The starting design is a 115-residue nanobody that sits against a bacterial glyoxalase with all three binding loops engaged. CDR1 lies on a pair of target tyrosines, CDR2 meets an acidic loop, and CDR3 covers a largely hydrophobic patch of strands.

Target: MSDLLFIAASPYQDDVLNLPVKDLDIAIPFYEDFMGFQVLERTEDPHKRAILWQQDVKIGLAENGGNPEEEGSYFKVSSVQAAFDFFSANGLKKCENASLSEQINDDGIFFIVAPDRLCYCFGEE

Starting nanobody: QLQLVESGGGLVQAGGSMRLSCAASRNIRPYELGWHRQAPGKQRELVAKIGLKNTYYADSVKGRFTISRDNTKNTVYLQMNSLKVEDTAVYYCAADLEPWGLSYWGQGTQVTVSS

Predicted complex (target, then binder):
Amino acid sequence: MSDLLFIAASPYQDDVLNLPVKDLDIAIPFYEDFMGFQVLERTEDPHKRAILWQQDVKIGLAENGGNPEEEGSYFKVSSVQAAFDFFSANGLKKCENASLSEQINDDGIFFIVAPDRLCYCFGEE
Amino acid sequence: QLQLVESGGGLVQAGGSMRLSCAASRNIRPYELGWHRQAPGKQRELVAKIGLKNTYYADSVKGRFTISRDNTKNTVYLQMNSLKVEDTAVYYCAADLEPWGLSYWGQGTQVTVSS
């Protein structure tokens, strides 16, 4: 939708380009099918890693041994309502191994938990 | 992993003011952040919380304490005015991410209010 722009992905720790996943090939389809990302690059050394992008915002998924339940990204978006509507329309609420917040909360944010348990927060700030 | 480091504590006379800071090691925008305190021999209690937009205060500090956040510096503040001896405690910064629950705590900073 022309009203939704991904503006930035903010690192949780040192590097939003190395978010931990257990199996890269299993993880990537969620991002392509439900979040609108595309794979830009894959590498194998020192471990399997993929760079994904949408509207010039990049994240990375990596088989680096990290704990996905402690990791994720804050996404600054142009409109949190438009982002929420976009993910709802893509069928994310029907994905049995992921979750989308039931609504935008009183702080003007919502969350997506990916199948690998990475947690994404969306807001306008 | 998210790390929280408190600063700004110390000794202050009753009626005085003090500002505590809590520096976070990552982007704080997704977190609800708060200050808790624990006086000697007492249970830890919530003092104030701040989300991205909303705030909460315990009744015992309402009107005297102000919580605020600076998302560009990843820092949360507690401005404490009109301090009383009963505000003496170790003050802890805490952060909670909604899907995972409350999970991160600082080491604490001592605030001592003398009469």

All structures and binding outcomes here are computed predictions, not assay measurements. Residues are numbered sequentially along each chain, not by an antibody scheme. Substitutions are always in the binder, and each variant is built on and compared with the best design so far, called the reference.

## Variant 1: positions 30, 97 and 104

What does Pro30Arg + Leu97Ser + Tyr104Arg do?

Result: It ranks worse. In the reference, Pro30 rests on target Tyr12, Tyr74 and Cys121, Leu97 meets target Phe111, and Tyr104 has no stable partner. The variant cannot be placed reliably, so lost hydrophobic packing is only a plausible explanation.

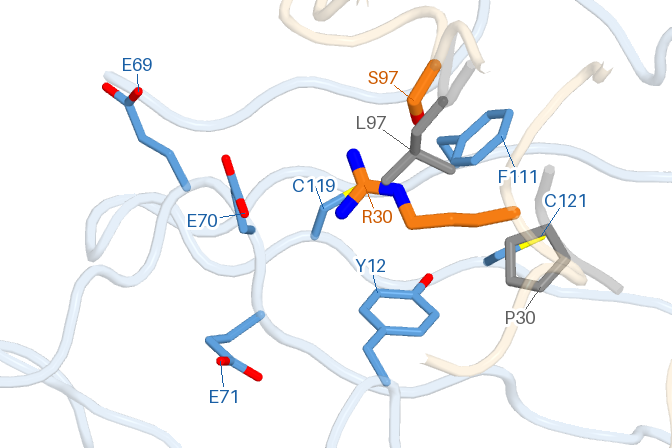
Pro30Arg + Leu97Ser near target Tyr12, Phe111 and Cys121, with old side chains gray, new ones orange and target residues blue. Only one of the repeated predictions is pictured each time, with dashes for its possible hydrogen bonds; a bond that most other predictions lack is treated as absent in the text.

## Variant 2: position 102

How does Leu102Arg fare?

Result: Predicted affinity rises, and this becomes the reference. Leucine makes no lasting contact, whereas arginine forms a salt bridge with target Glu69. Binder Arg26 also gains one with target Glu70, suggesting that this acidic loop welcomes positive charge.

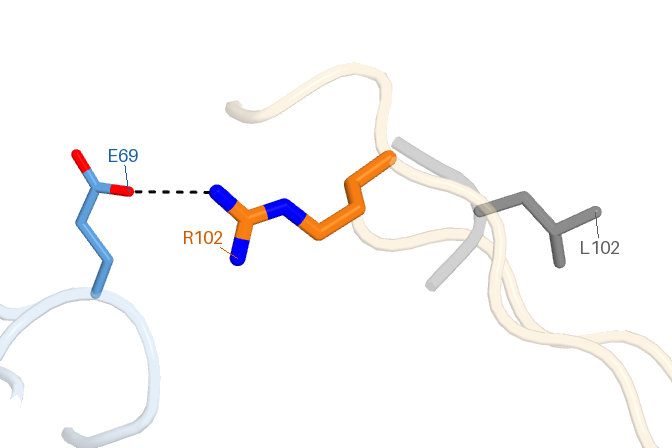
Leu102Arg beside target Glu69.

## Variant 3: positions 26 and 54

What follows from Arg26Asn + Asn54Tyr?

Result: The modelled interface deteriorates. Residue 26 gives up its salt bridge with target Glu70 and hydrogen-bonds to the backbone of target Tyr12. Tyr54 leans on target Asp107 but loses asparagine's hydrogen bonds to Asp106 and Asp107.

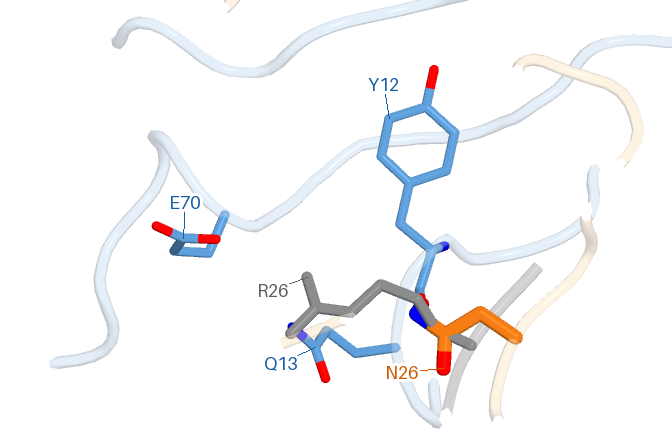
Arg26Asn with target Tyr12, Gln13 and Glu70.

## Variant 4: position 99

Does Pro99Met change the picture?

Result: It ranks far worse. Both side chains touch target Phe111, Val113 and Cys119, so the contacts do not explain the drop. Proline's rigid ring may hold CDR3 in a shape that fits this patch.

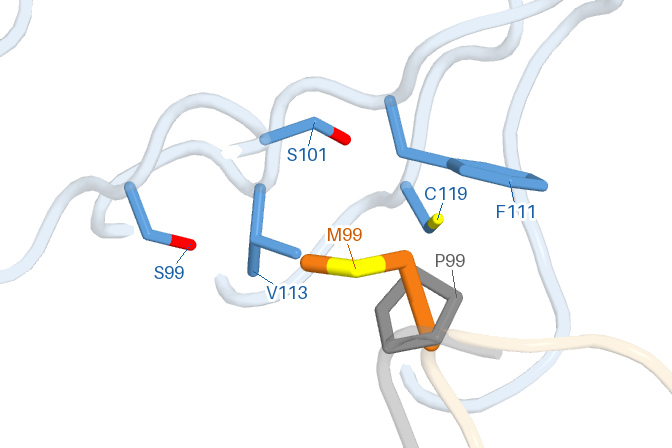
Pro99Met against target Phe111, Val113 and Cys119.

## Variant 5: positions 26 and 98

What about Arg26Tyr + Glu98Met?

Result: The pair is predicted to diminish binding. Tyr26 trades the salt bridge with target Glu70 for a hydrogen bond to target Asp14. Met98 keeps neither glutamate's hydrogen bond to target Asn105 nor its contact with target Phe111. Either substitution could be responsible.

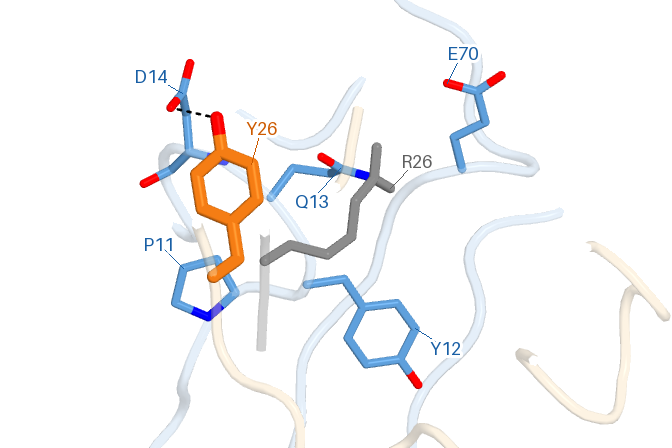
Arg26Tyr near target Gln13, Asp14 and Glu70.

## Variant 6: positions 26, 27 and 100

Where does Arg26Ser + Asn27Pro + Trp100Ser land?

Result: Predicted affinity falls. Ser26 no longer reaches target Glu70, and Pro27, which has no backbone NH, loses the main-chain hydrogen bond with target Tyr12. Ser100 abandons tryptophan's contacts with target Glu69, Val113, Arg117 and Cys119. These losses cannot be weighed separately.

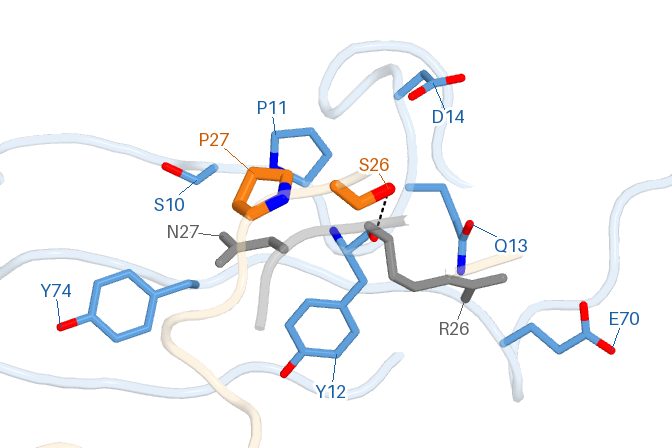
Arg26Ser + Asn27Pro around target Pro11, Tyr12, Gln13 and Glu70.

## Variant 7: positions 26 and 54

How does Arg26Asn + Asn54Thr compare?

Result: It ranks better, and both substitutions carry forward. Asn26 again swaps target Glu70 for the backbone of target Tyr12. Thr54 loses asparagine's hydrogen bond to target Asp106, but nestles against both Asp106 and Asp107 and adds a side-chain hydrogen bond to the latter.

Only position 54 differs from variant 3, so threonine is preferred to tyrosine here, probably because its short side chain puts a hydroxyl right beside the carboxylate. Asn26's own effect remains unknown.

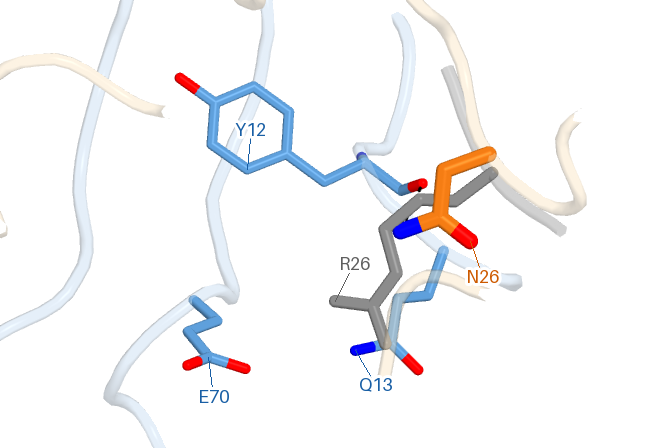
Arg26Asn alongside target Tyr12, Gln13 and Glu70.

## Variant 8: position 52

What happens with Leu52Tyr?

Result: The variant is predicted to bind worse. Tyrosine keeps leucine's contacts with target Asp107, reaches target Ile109 and Glu125, and hydrogen-bonds to target Tyr74. These added contacts do not account for the decline, though fitting the larger ring may carry a cost.

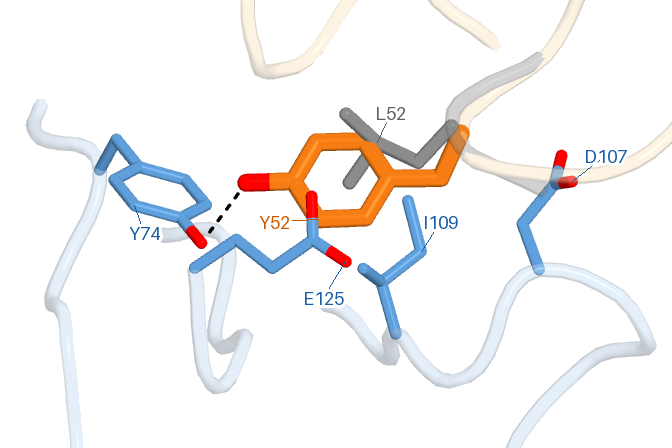
Leu52Tyr among target Tyr74, Asp107, Ile109 and Glu125.

## Variant 9: position 30

What is the effect of Pro30Leu?

Result: It ranks worse. Leucine retains proline's contacts with target Tyr12 and Cys121 and adds Tyr74, while binder Asn26 loses touch with target Gln13. Proline may matter more for shaping CDR1 than for covering surface.

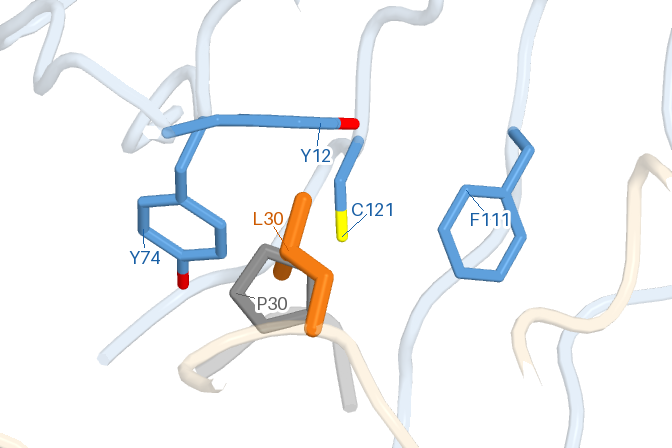
Pro30Leu against target Tyr12, Tyr74 and Cys121.

## Variant 10: positions 27 and 102

Does Asn27Asp + Arg102His shift the balance?

Result: Predicted binding is about the same, and the reference stays. Asp27 exchanges a backbone hydrogen bond with target Tyr12 for a bond to target Ser10. His102 only grazes target Glu69, giving up arginine's salt bridge, which in this reference is with Glu70. The changes may offset each other, or both may matter little.

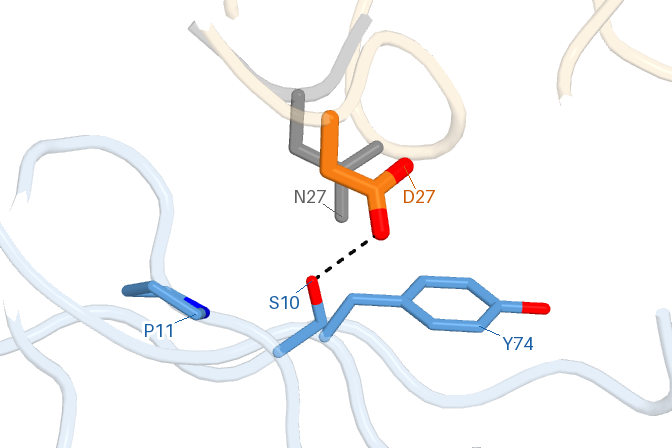
Asn27Asp near target Ser10, Pro11 and Tyr74.

## Variant 11: position 51

What does Gly51His bring?

Result: Predicted affinity falls sharply. Glycine just brushes target Asp107, and histidine hydrogen-bonds to it. However, binder Thr54 loses its packing against target Asp106 and Asp107, and binder Glu98 leaves target Phe111. The extra bulk probably disturbs how the loops sit.

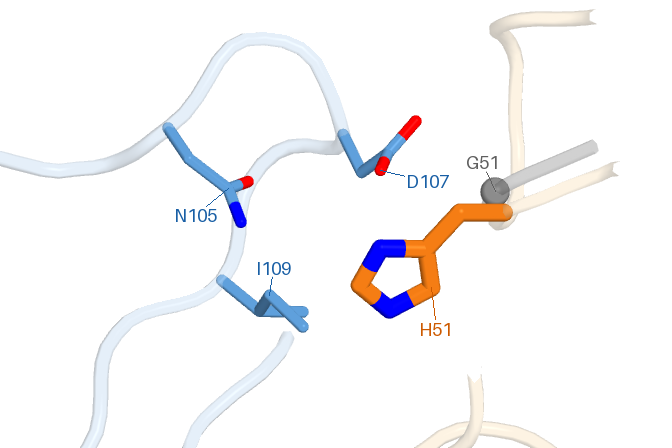
Gly51His beside target Asn105, Asp107 and Ile109.

## Variant 12: positions 51 and 99

How does Gly51Asp + Pro99Glu turn out?

Result: It ranks far worse. No dependable binding arrangement emerges. Judging from the reference, Asp51 would put negative charge beside target Asp107, and Glu99 would bring a carboxylate onto the hydrophobic patch that proline covers.

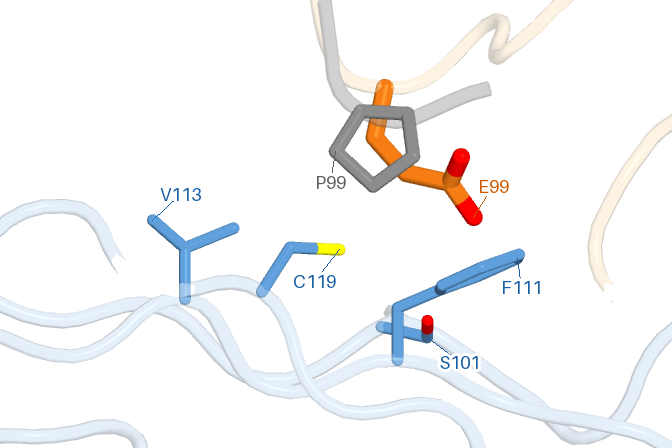
Pro99Glu, overlaid on the reference pose, near target Phe111, Val113 and Cys119.

## Variant 13: position 52

What comes of Leu52Lys?

Result: It is predicted to bind much worse. Leucine lies against target Asp107 and bonds to it through the backbone, while the lysine variant's placement is too uncertain to interpret. Nearby acids are apparently not enough to make a site suit positive charge.

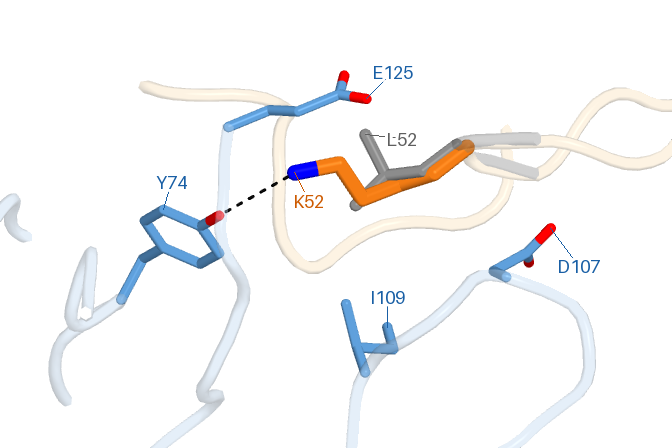
Leu52Lys with target Tyr74, Asp107, Ile109 and Glu125.

## Variant 14: positions 29, 32 and 102

Where does Arg29Leu + Glu32Lys + Arg102Lys rank?

Result: The modelled interface improves, and all three substitutions join the reference. Glu32 sits close to the like-charged target Asp107, whereas Lys32 forms a salt bridge with it. Leu29 keeps arginine's contact with target Tyr74, and Lys102 has no steady partner in this model, losing the bridge to target Glu70. Turning repulsion into attraction is the likeliest benefit, although no variant isolates it.

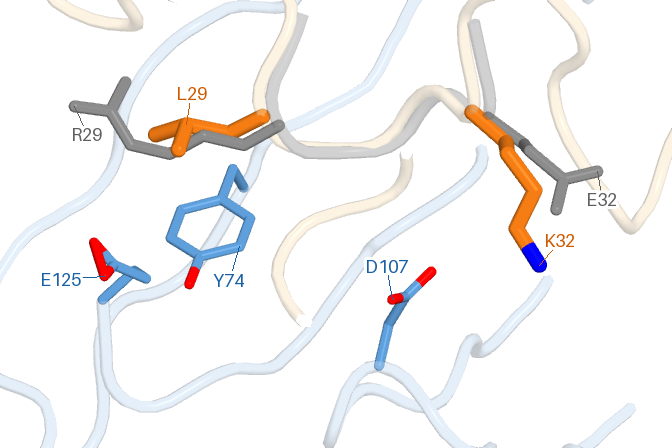
Arg29Leu + Glu32Lys near target Tyr74, Asp107 and Glu125.

## Variant 15: position 100

What does Trp100Arg do?

Result: It is predicted to boost binding and is kept. Tryptophan hydrogen-bonds to the backbone of target Glu69 and spreads across Val113, Arg117 and Cys119. Arginine forms a salt bridge with Glu69 and hydrogen-bonds to the target backbone at Pro68, Glu69, Glu71 and Arg117. Its guanidinium group can donate to several carbonyls at once, which seems to outweigh the lost packing and the nearby positive charge of target Arg117.

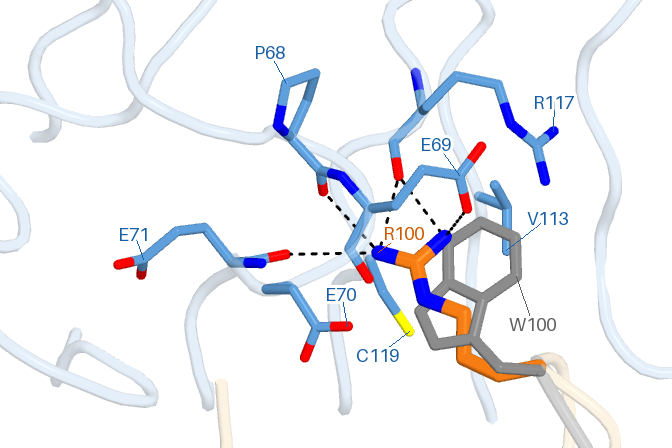
Trp100Arg among target Pro68, Glu69, Glu71 and Arg117.

## Variant 16: positions 30 and 54

How does Pro30Ala + Thr54Lys fare?

Result: The pair ranks worse. The smaller Ala30 still touches target Tyr12 and Cys121 but misses Tyr74. Lys54 keeps the backbone hydrogen bond to target Asp107, yet loses threonine's side-chain bond and forms no salt bridge in return. Both losses may contribute.

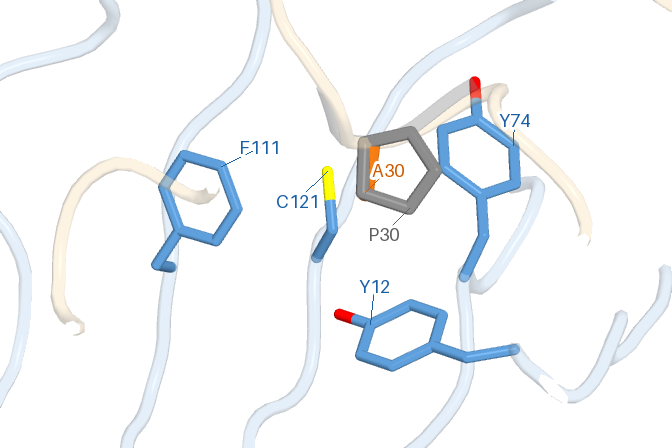
Pro30Ala beside target Tyr12, Tyr74 and Cys121.

## What this target wants

The best design is variant 15, which ranks far better than the start and has a confidently predicted interface. It carries Arg26Asn + Arg29Leu + Glu32Lys + Asn54Thr + Trp100Arg + Leu102Lys.

Final nanobody: QLQLVESGGGLVQAGGSMRLSCAASNNILPYKLGWHRQAPGKQRELVAKIGLKTTYYADSVKGRFTISRDNTKNTVYLQMNSLKVEDTAVYYCAADLEPRGKSYWGQGTQVTVSS

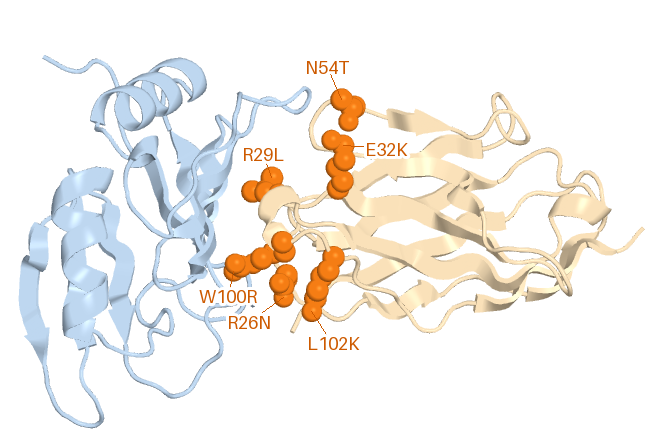
The final complex, with the target pale blue, the binder pale orange and side chains that differ from the start as orange spheres.

The predictions favor well-placed positive charge facing two acidic target loops. Binder Lys32 pairs with target Asp107, Arg100 with target Glu69 and, in the final model, Lys102 with target Glu70. Hydrogen bonds add support, running from binder Thr54 to target Asp107, Glu98 to target Asn105, and the Asn27 backbone to target Tyr12.

On the strands, the models favor compact nonpolar side chains: binder Pro30 against target Tyr12, Tyr74 and Cys121, and binder Leu97 and Pro99 around target Phe111 and Cys119. They argue against replacing either proline, enlarging Gly51, or putting tyrosine or lysine at binder position 52. Tyrosine also ranks below threonine at 54. At these positions, fit appears to count for more than extra bulk or charge.